User: The target is a PaaI family thioesterase from Burkholderiales.

Target sequence: MSEPALRSCDELPVPEGFVLREIGGPYFTALGPIYMKPTPQGGAVIALRVAHQHTNMAGMTHGGMLATLADGAFGINIAMLRKRRSGQVTVSLNADYLSPARPGDWLEAHVTVRRMGWQLAFADCLLQVGERLVLRATAVFSFVAASGTARPDAKDG

Starting binder: DEELEEYKAGLFVDEAEMKADIALQLEIAKKSKYQRELQREFVEDKLDLAEKLMKKLEESGDDSEEARRDYRRAQRIYRILKEVRRKLDALD

The predicted pose of the binder on its target:
Amino acid sequence: MSEPALRSCDELPVPEGFVLREIGGPYFTALGPIYMKPTPQGGAVIALRVAHQHTNMAGMTHGGMLATLADGAFGINIAMLRKRRSGQVTVSLNADYLSPARPGDWLEAHVTVRRMGWQLAFADCLLQVGERLVLRATAVFSFVAASGTARPDAKDG
Amino acid sequence: DEELEEYKAGLFVDEAEMKADIALQLEIAKKSKYQRELQREFVEDKLDLAEKLMKKLEESGDDSEEARRDYRRAQRIYRILKEVRRKLDALD
């Protein structure tokens, strides 16, 4: 089977305002190029171009990839909005899979942090292609003692 | 004093929000030993921070009303966190 069109997906234009970022750690960046567009609220829209590597046996986006994108987008936005460097872990992630995405689609993760507490953050995420909802998720994250808490980071004060 | 302000920023929080998060975290800790241990580490880090802040204020020699208020606030937070640690230990 020939699939030359899947390789050409990498040549599709990146929408205005999105910038390539190497962020979110090795598992997240293994999804391929990750793009960010800052929001007025101080977070960011996290996006990628769906590629063949993201598909399941039926040619639709793998549910695990969608969950990974959502989890990474939660983490990035919570960290950006907290303004204080600390470690964090996912406590819960609940997702409803609403429609598929396909190779060539520009998939955006839109996070809203609903409560930024002393130790807990509560947030929602929508994954979408244009106006079509692909996934909706909710998450609870917990702040933890950062691995560098015992060793001062000169840049974190 | 930059170090003093850093300690305050890391420790001082609205007490009602602190107590609300503590209540939620204790429920999470009941359901997961992993989360309980992470919560314990967070509490120990904050206990250490409270001790550092109180020591820094004592060593400063500042006896202004603001310094006394900050010291008492750190003491209150310290006592709350010790009770949380006790509750976490009771779950083991």

All structures and outcomes here are computed, and none has been checked by experiment.

Does the Q35G+Q39L mutant lose affinity relative to the starting binder?

Reply: Yes, predicted affinity falls. The binder's Q35 only grazes the target's strands around V91, while its Q39 hydrogen-bonds to the target's Q119. Leucine cannot make that side-chain bond, and glycine may loosen the helix. The mutant has no reliable placement, so the starting binder remains the template.

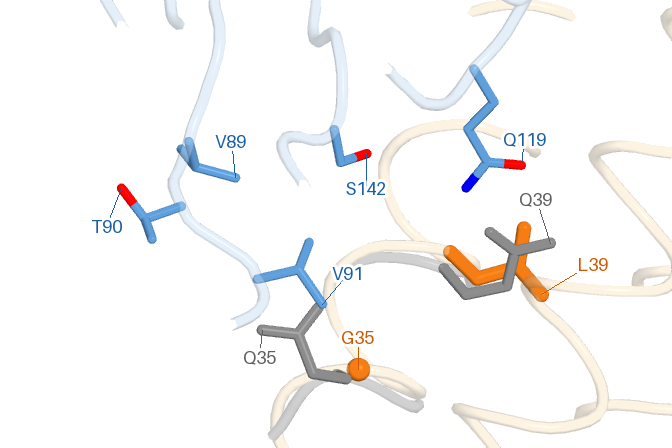
Q35G+Q39L near target V89, V91 and Q119, with old side chains gray, new ones orange and target residues blue. These views use one predicted model apiece and draw its polar contacts as dashes; some don't hold up in repeat predictions, and the text doesn't count them.

User: Characterise the effect of E17A+L38V+F42Y on binding.

Reply: Favourable: predicted binding improves, and this becomes the template. In the binder's third helix, Y42 keeps phenylalanine's contacts with target W118, Q119, F143 and V144, and adds hydrogen bonds to R82 and the W118 backbone. V38 sits more loosely against target V89 and V144 than leucine did, and A17 gives up a faint contact with target R115. Elsewhere, binder Q25 gains a hydrogen bond to Q119 while D21 loses some backbone bonds. The tyrosine hydroxyl is a plausible cause, though the changes are not separated.

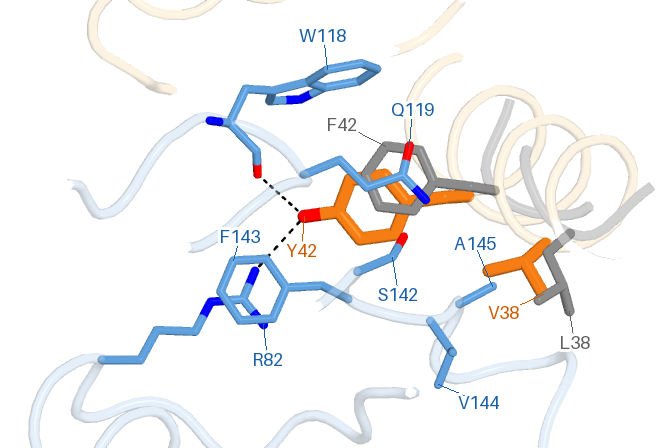
F42Y+L38V near target R82, W118, Q119 and V144.

User: After V38S+Q39L, does the binder attach better?

Reply: No, it is predicted to attach far less well, with no dependable binding arrangement. Binder V38 lies lightly against target V89 and V144, greasy neighbours that probably suit serine poorly. Leucine also replaces the polar Q39 resting against target Q119. Either change could be responsible.

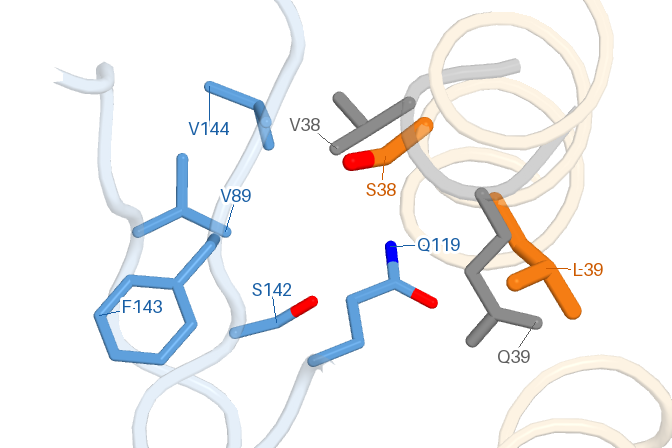
V38S+Q39L near target V89, Q119 and V144.

User: Does the Y42W+L81R mutant lose affinity?

Reply: Yes, the predicted loss is large, and its position on the target is uncertain. Binder Y42 and L81, the latter in the fourth helix, both touch target W118. Tryptophan is bulkier than tyrosine and lacks its hydroxyl, while arginine brings charge to a hydrophobic contact.

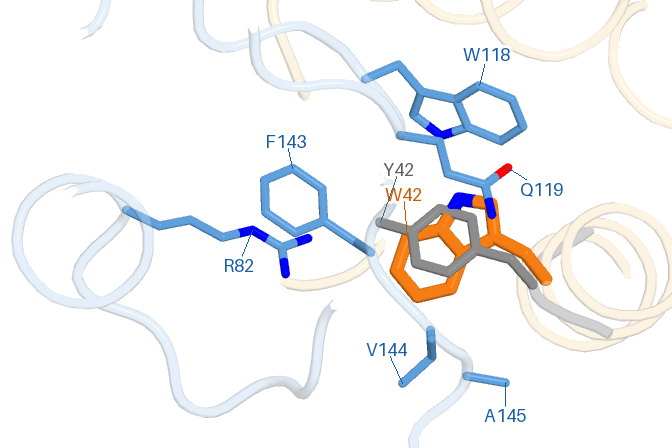
Y42W overlaid on the template's pose, near target R82, W118 and F143.

User: What is the effect of Q39M+E41D?

Reply: Favourable: modelled binding improves, and both changes enter the template. Binder E41 only skims the target's loop at A145 and G148. The shorter D41 settles against G148 and hydrogen-bonds to T149 and its backbone, which may help secure that loop. M39 makes weaker contact with target Q119 than glutamine did, while binder D21 regains its bond to the W118 backbone.

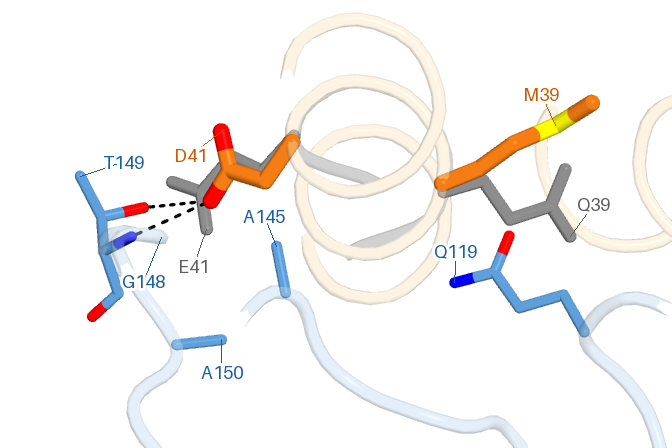
E41D+Q39M near target Q119, G148 and T149.

User: Does Q35E+Y42F make the binder attach better?

Reply: No, predicted attachment is much poorer, and no convincing complex forms. In this template, binder Q35 hydrogen-bonds to the backbone of target T90, and glutamate lacks its amide donor. Phenylalanine removes the hydroxyl that binder Y42 offers target R82 and W118. The losses may compound.

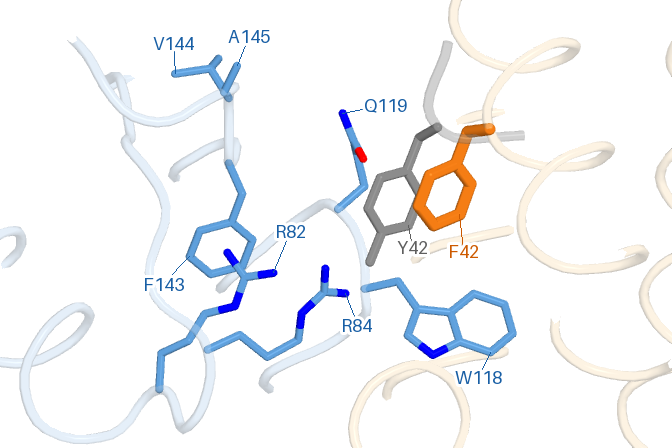
Y42F near target R82, W118 and V144.

User: Does the Y34R+Y42Q mutant lose affinity?

Reply: Yes, predicted affinity drops sharply, with no trustworthy placement. Binder Y34 merely brushes target V89, whereas Y42 is tucked among target W118, Q119, F143 and V144. Glutamine can hydrogen-bond but cannot supply the ring's broad surface. That is a likely cost, though R34 may contribute.

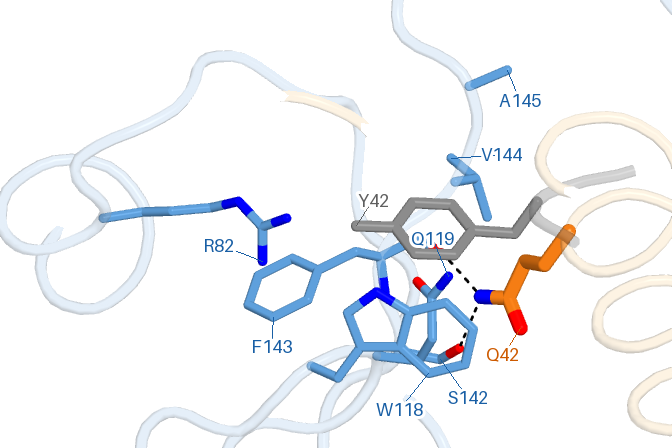
Y42Q near target W118, F143 and V144.

User: Characterise the effect of A20G+Y42F.

Reply: Unfavourable: predicted binding suffers, although the binder stays docked. F42 keeps most of the ring's contacts but loses the hydrogen bonds to target R82 and the W118 backbone. Binder G20 loses alanine's slight contact with target R115 and may destabilise the second helix. This fits a useful hydroxyl without isolating its effect.

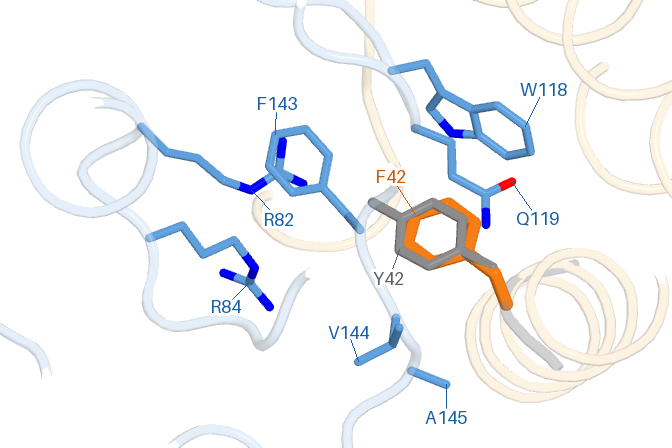
Y42F beside target R82, W118 and Q119.

User: After A17I+D21I, does the binder attach better?

Reply: No, it is expected to attach far less well, and its placement is unresolved. Binder D21, in the second helix, forms a salt bridge with target R115 and hydrogen-bonds to the backbone of W118, Q119 and L120. Isoleucine can do neither. It may also crowd binder position 17, whose backbone bonds to R115 in the template.

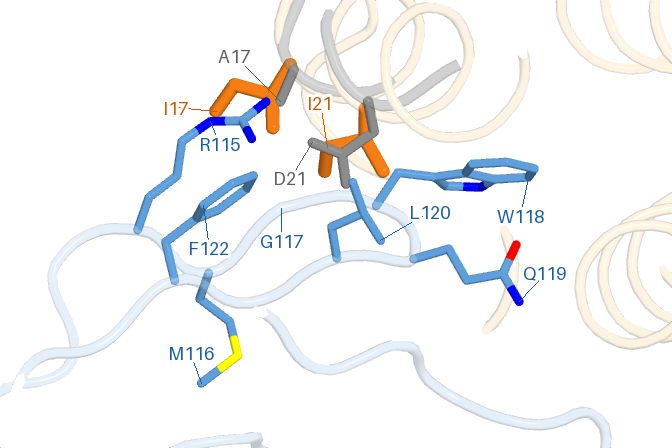
D21I+A17I overlaid on the template's pose, near target R115, W118, Q119 and L120.

User: Does the M18G+L81R mutant lose affinity?

Reply: Yes, heavily in the prediction, which finds no reliable complex. Binder M18 and L81 both help enclose target W118. Glycine removes one side chain and arginine makes the other charged, probably spoiling the tryptophan's hydrophobic surroundings or the binder's own fold.

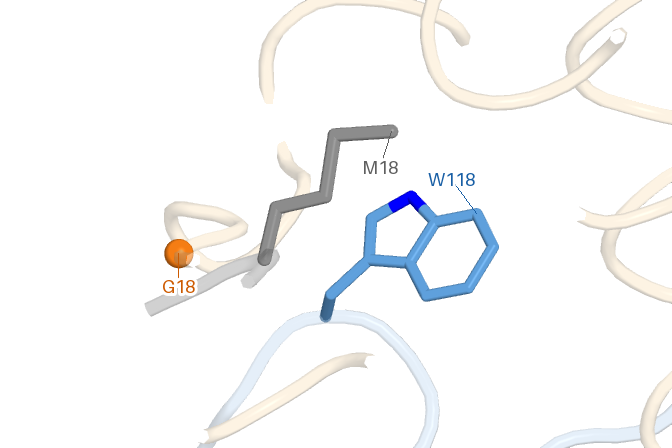
M18G overlaid on the template's pose, beside target W118.

User: How does D21F+Y42S affect binding?

Reply: Very unfavourably: predicted binding falls steeply, and the docking is uncertain. Phenylalanine cannot reproduce binder D21's bonds to target R115 and the nearby loop backbone. Serine keeps a hydroxyl at binder position 42, but is probably too short to reach target R82 and leaves the ring's space empty.

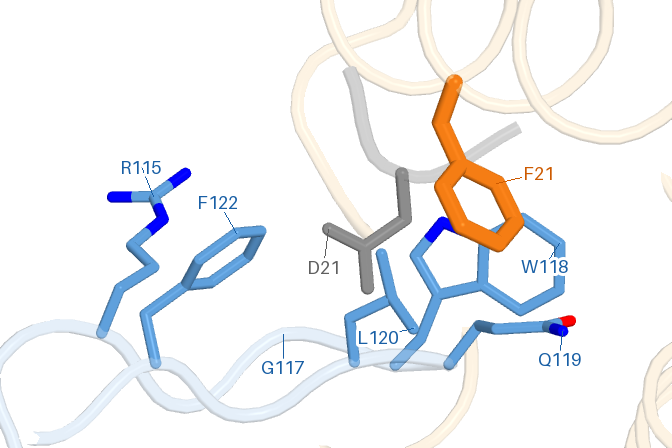
D21F near target R115, W118 and L120.

User: Does the binder attach better with L24I+D45E?

Reply: Yes, it is predicted to attach better, and this mutant becomes the template. Binder E45 stays against target A145 and adds a hydrogen bond to the A146 backbone, presumably through its longer reach. Binder I24 still meets target L120 but loses leucine's contact with F122. The new bond is the more apparent gain, though neither change appears alone.

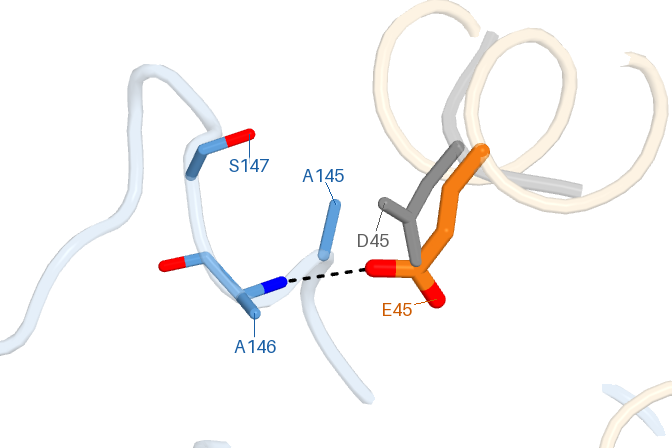
D45E near target A145 and A146.

User: Does the V38L+E45F mutant lose affinity?

Reply: Yes, the predicted loss is large, even though it still docks. Binder L38 touches target V89 as valine does, but loses the bond from its backbone to target Q119. Binder F45 lies against target A145 and A146 without glutamate's hydrogen bond. Those lost bonds may matter, but the contacts do not fully explain so large a drop.

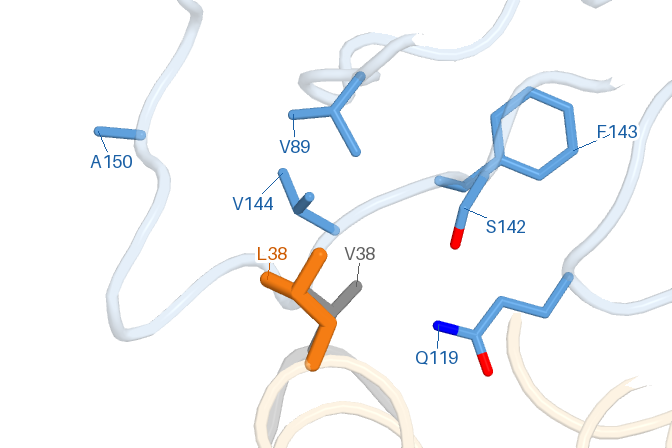
V38L near target V89, Q119 and V144.

User: Characterise the effect of D21Q+Y34R.

Reply: Strongly unfavourable: computed binding suffers, with no credible placement. Glutamine is polar but longer than binder D21 and uncharged, so it cannot keep the salt bridge to target R115 and may fit the loop backbone poorly. Binder Y34 only grazes target V89 and A150, but its replacement could share the blame.

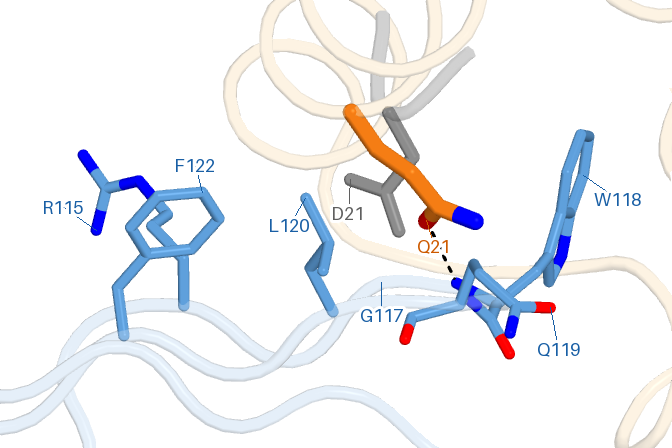
D21Q near target R115, W118 and Q119.

User: After L26M+Q35L, does the binder attach better?

Reply: No, it is predicted to attach about as before, and the template stays. Binder position 26 has no consistent target contact with either side chain. Binder L35 rests against target V91 as glutamine does, suggesting that this contact needs no amide, while binder V38 loses touch with target V89.

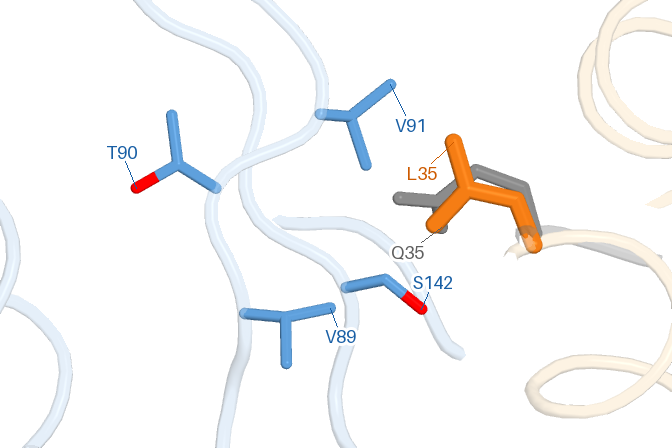
Q35L near target V89, T90 and V91.

User: Does the Q25F+Y34R+Y42F mutant lose affinity?

Reply: Yes, predicted affinity falls greatly, and no dependable complex emerges. Binder Q25 fits against target W118, Q119 and L120 and hydrogen-bonds to Q119, where phenylalanine would add bulk and remove the bond. The binder also loses Y42's hydroxyl and Y34's light contact with target V89. Their separate costs are unknown.

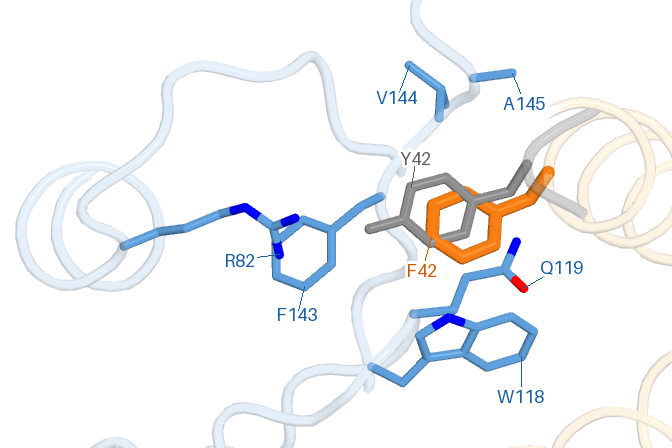
Y42F near target R82, W118 and F143.

User: Which design is best overall, and what does this target want?

Reply: The best carries E17A+L24I+L38V+Q39M+E41D+F42Y+D45E. It has a confidently modelled interface and is predicted to bind far better than the starting binder.

Final sequence: DEELEEYKAGLFVDEAAMKADIAIQLEIAKKSKYQREVMRDYVEEKLDLAEKLMKKLEESGDDSEEARRDYRRAQRIYRILKEVRRKLDALD

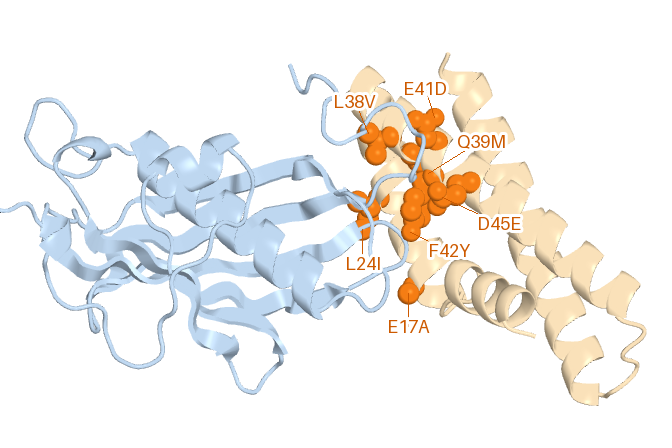
The whole final complex, with the target pale blue, the binder pale orange and side chains differing from the start as orange spheres.

The predictions favour a binder that surrounds target W118 with hydrophobic side chains, here V13, M18, I22 and L81, and satisfies the polar groups nearby. Binder position 21 suits aspartate, which pairs with target R115 and engages the loop backbone. Position 42 suits tyrosine, with its ring against target W118, F143 and V144 and its hydroxyl available to R82. Binder Q25 adds a hydrogen bond to target Q119.

Further out, the favoured design places binder I24, I28 and V38 against target L120, V91 and V89, respectively, while binder D41 and E45 bond to the target's loop at T149 and A146. Binder positions 26 and 35 appear to tolerate methionine and leucine.

The predictions discourage replacing binder D21 or Y42, putting glycine into its interface helices, introducing arginine at 34 or 81, and trading hydrogen-bonding side chains at 25 or 45 for phenylalanine. Because every mutant combines changes, these preferences for individual positions remain inferences.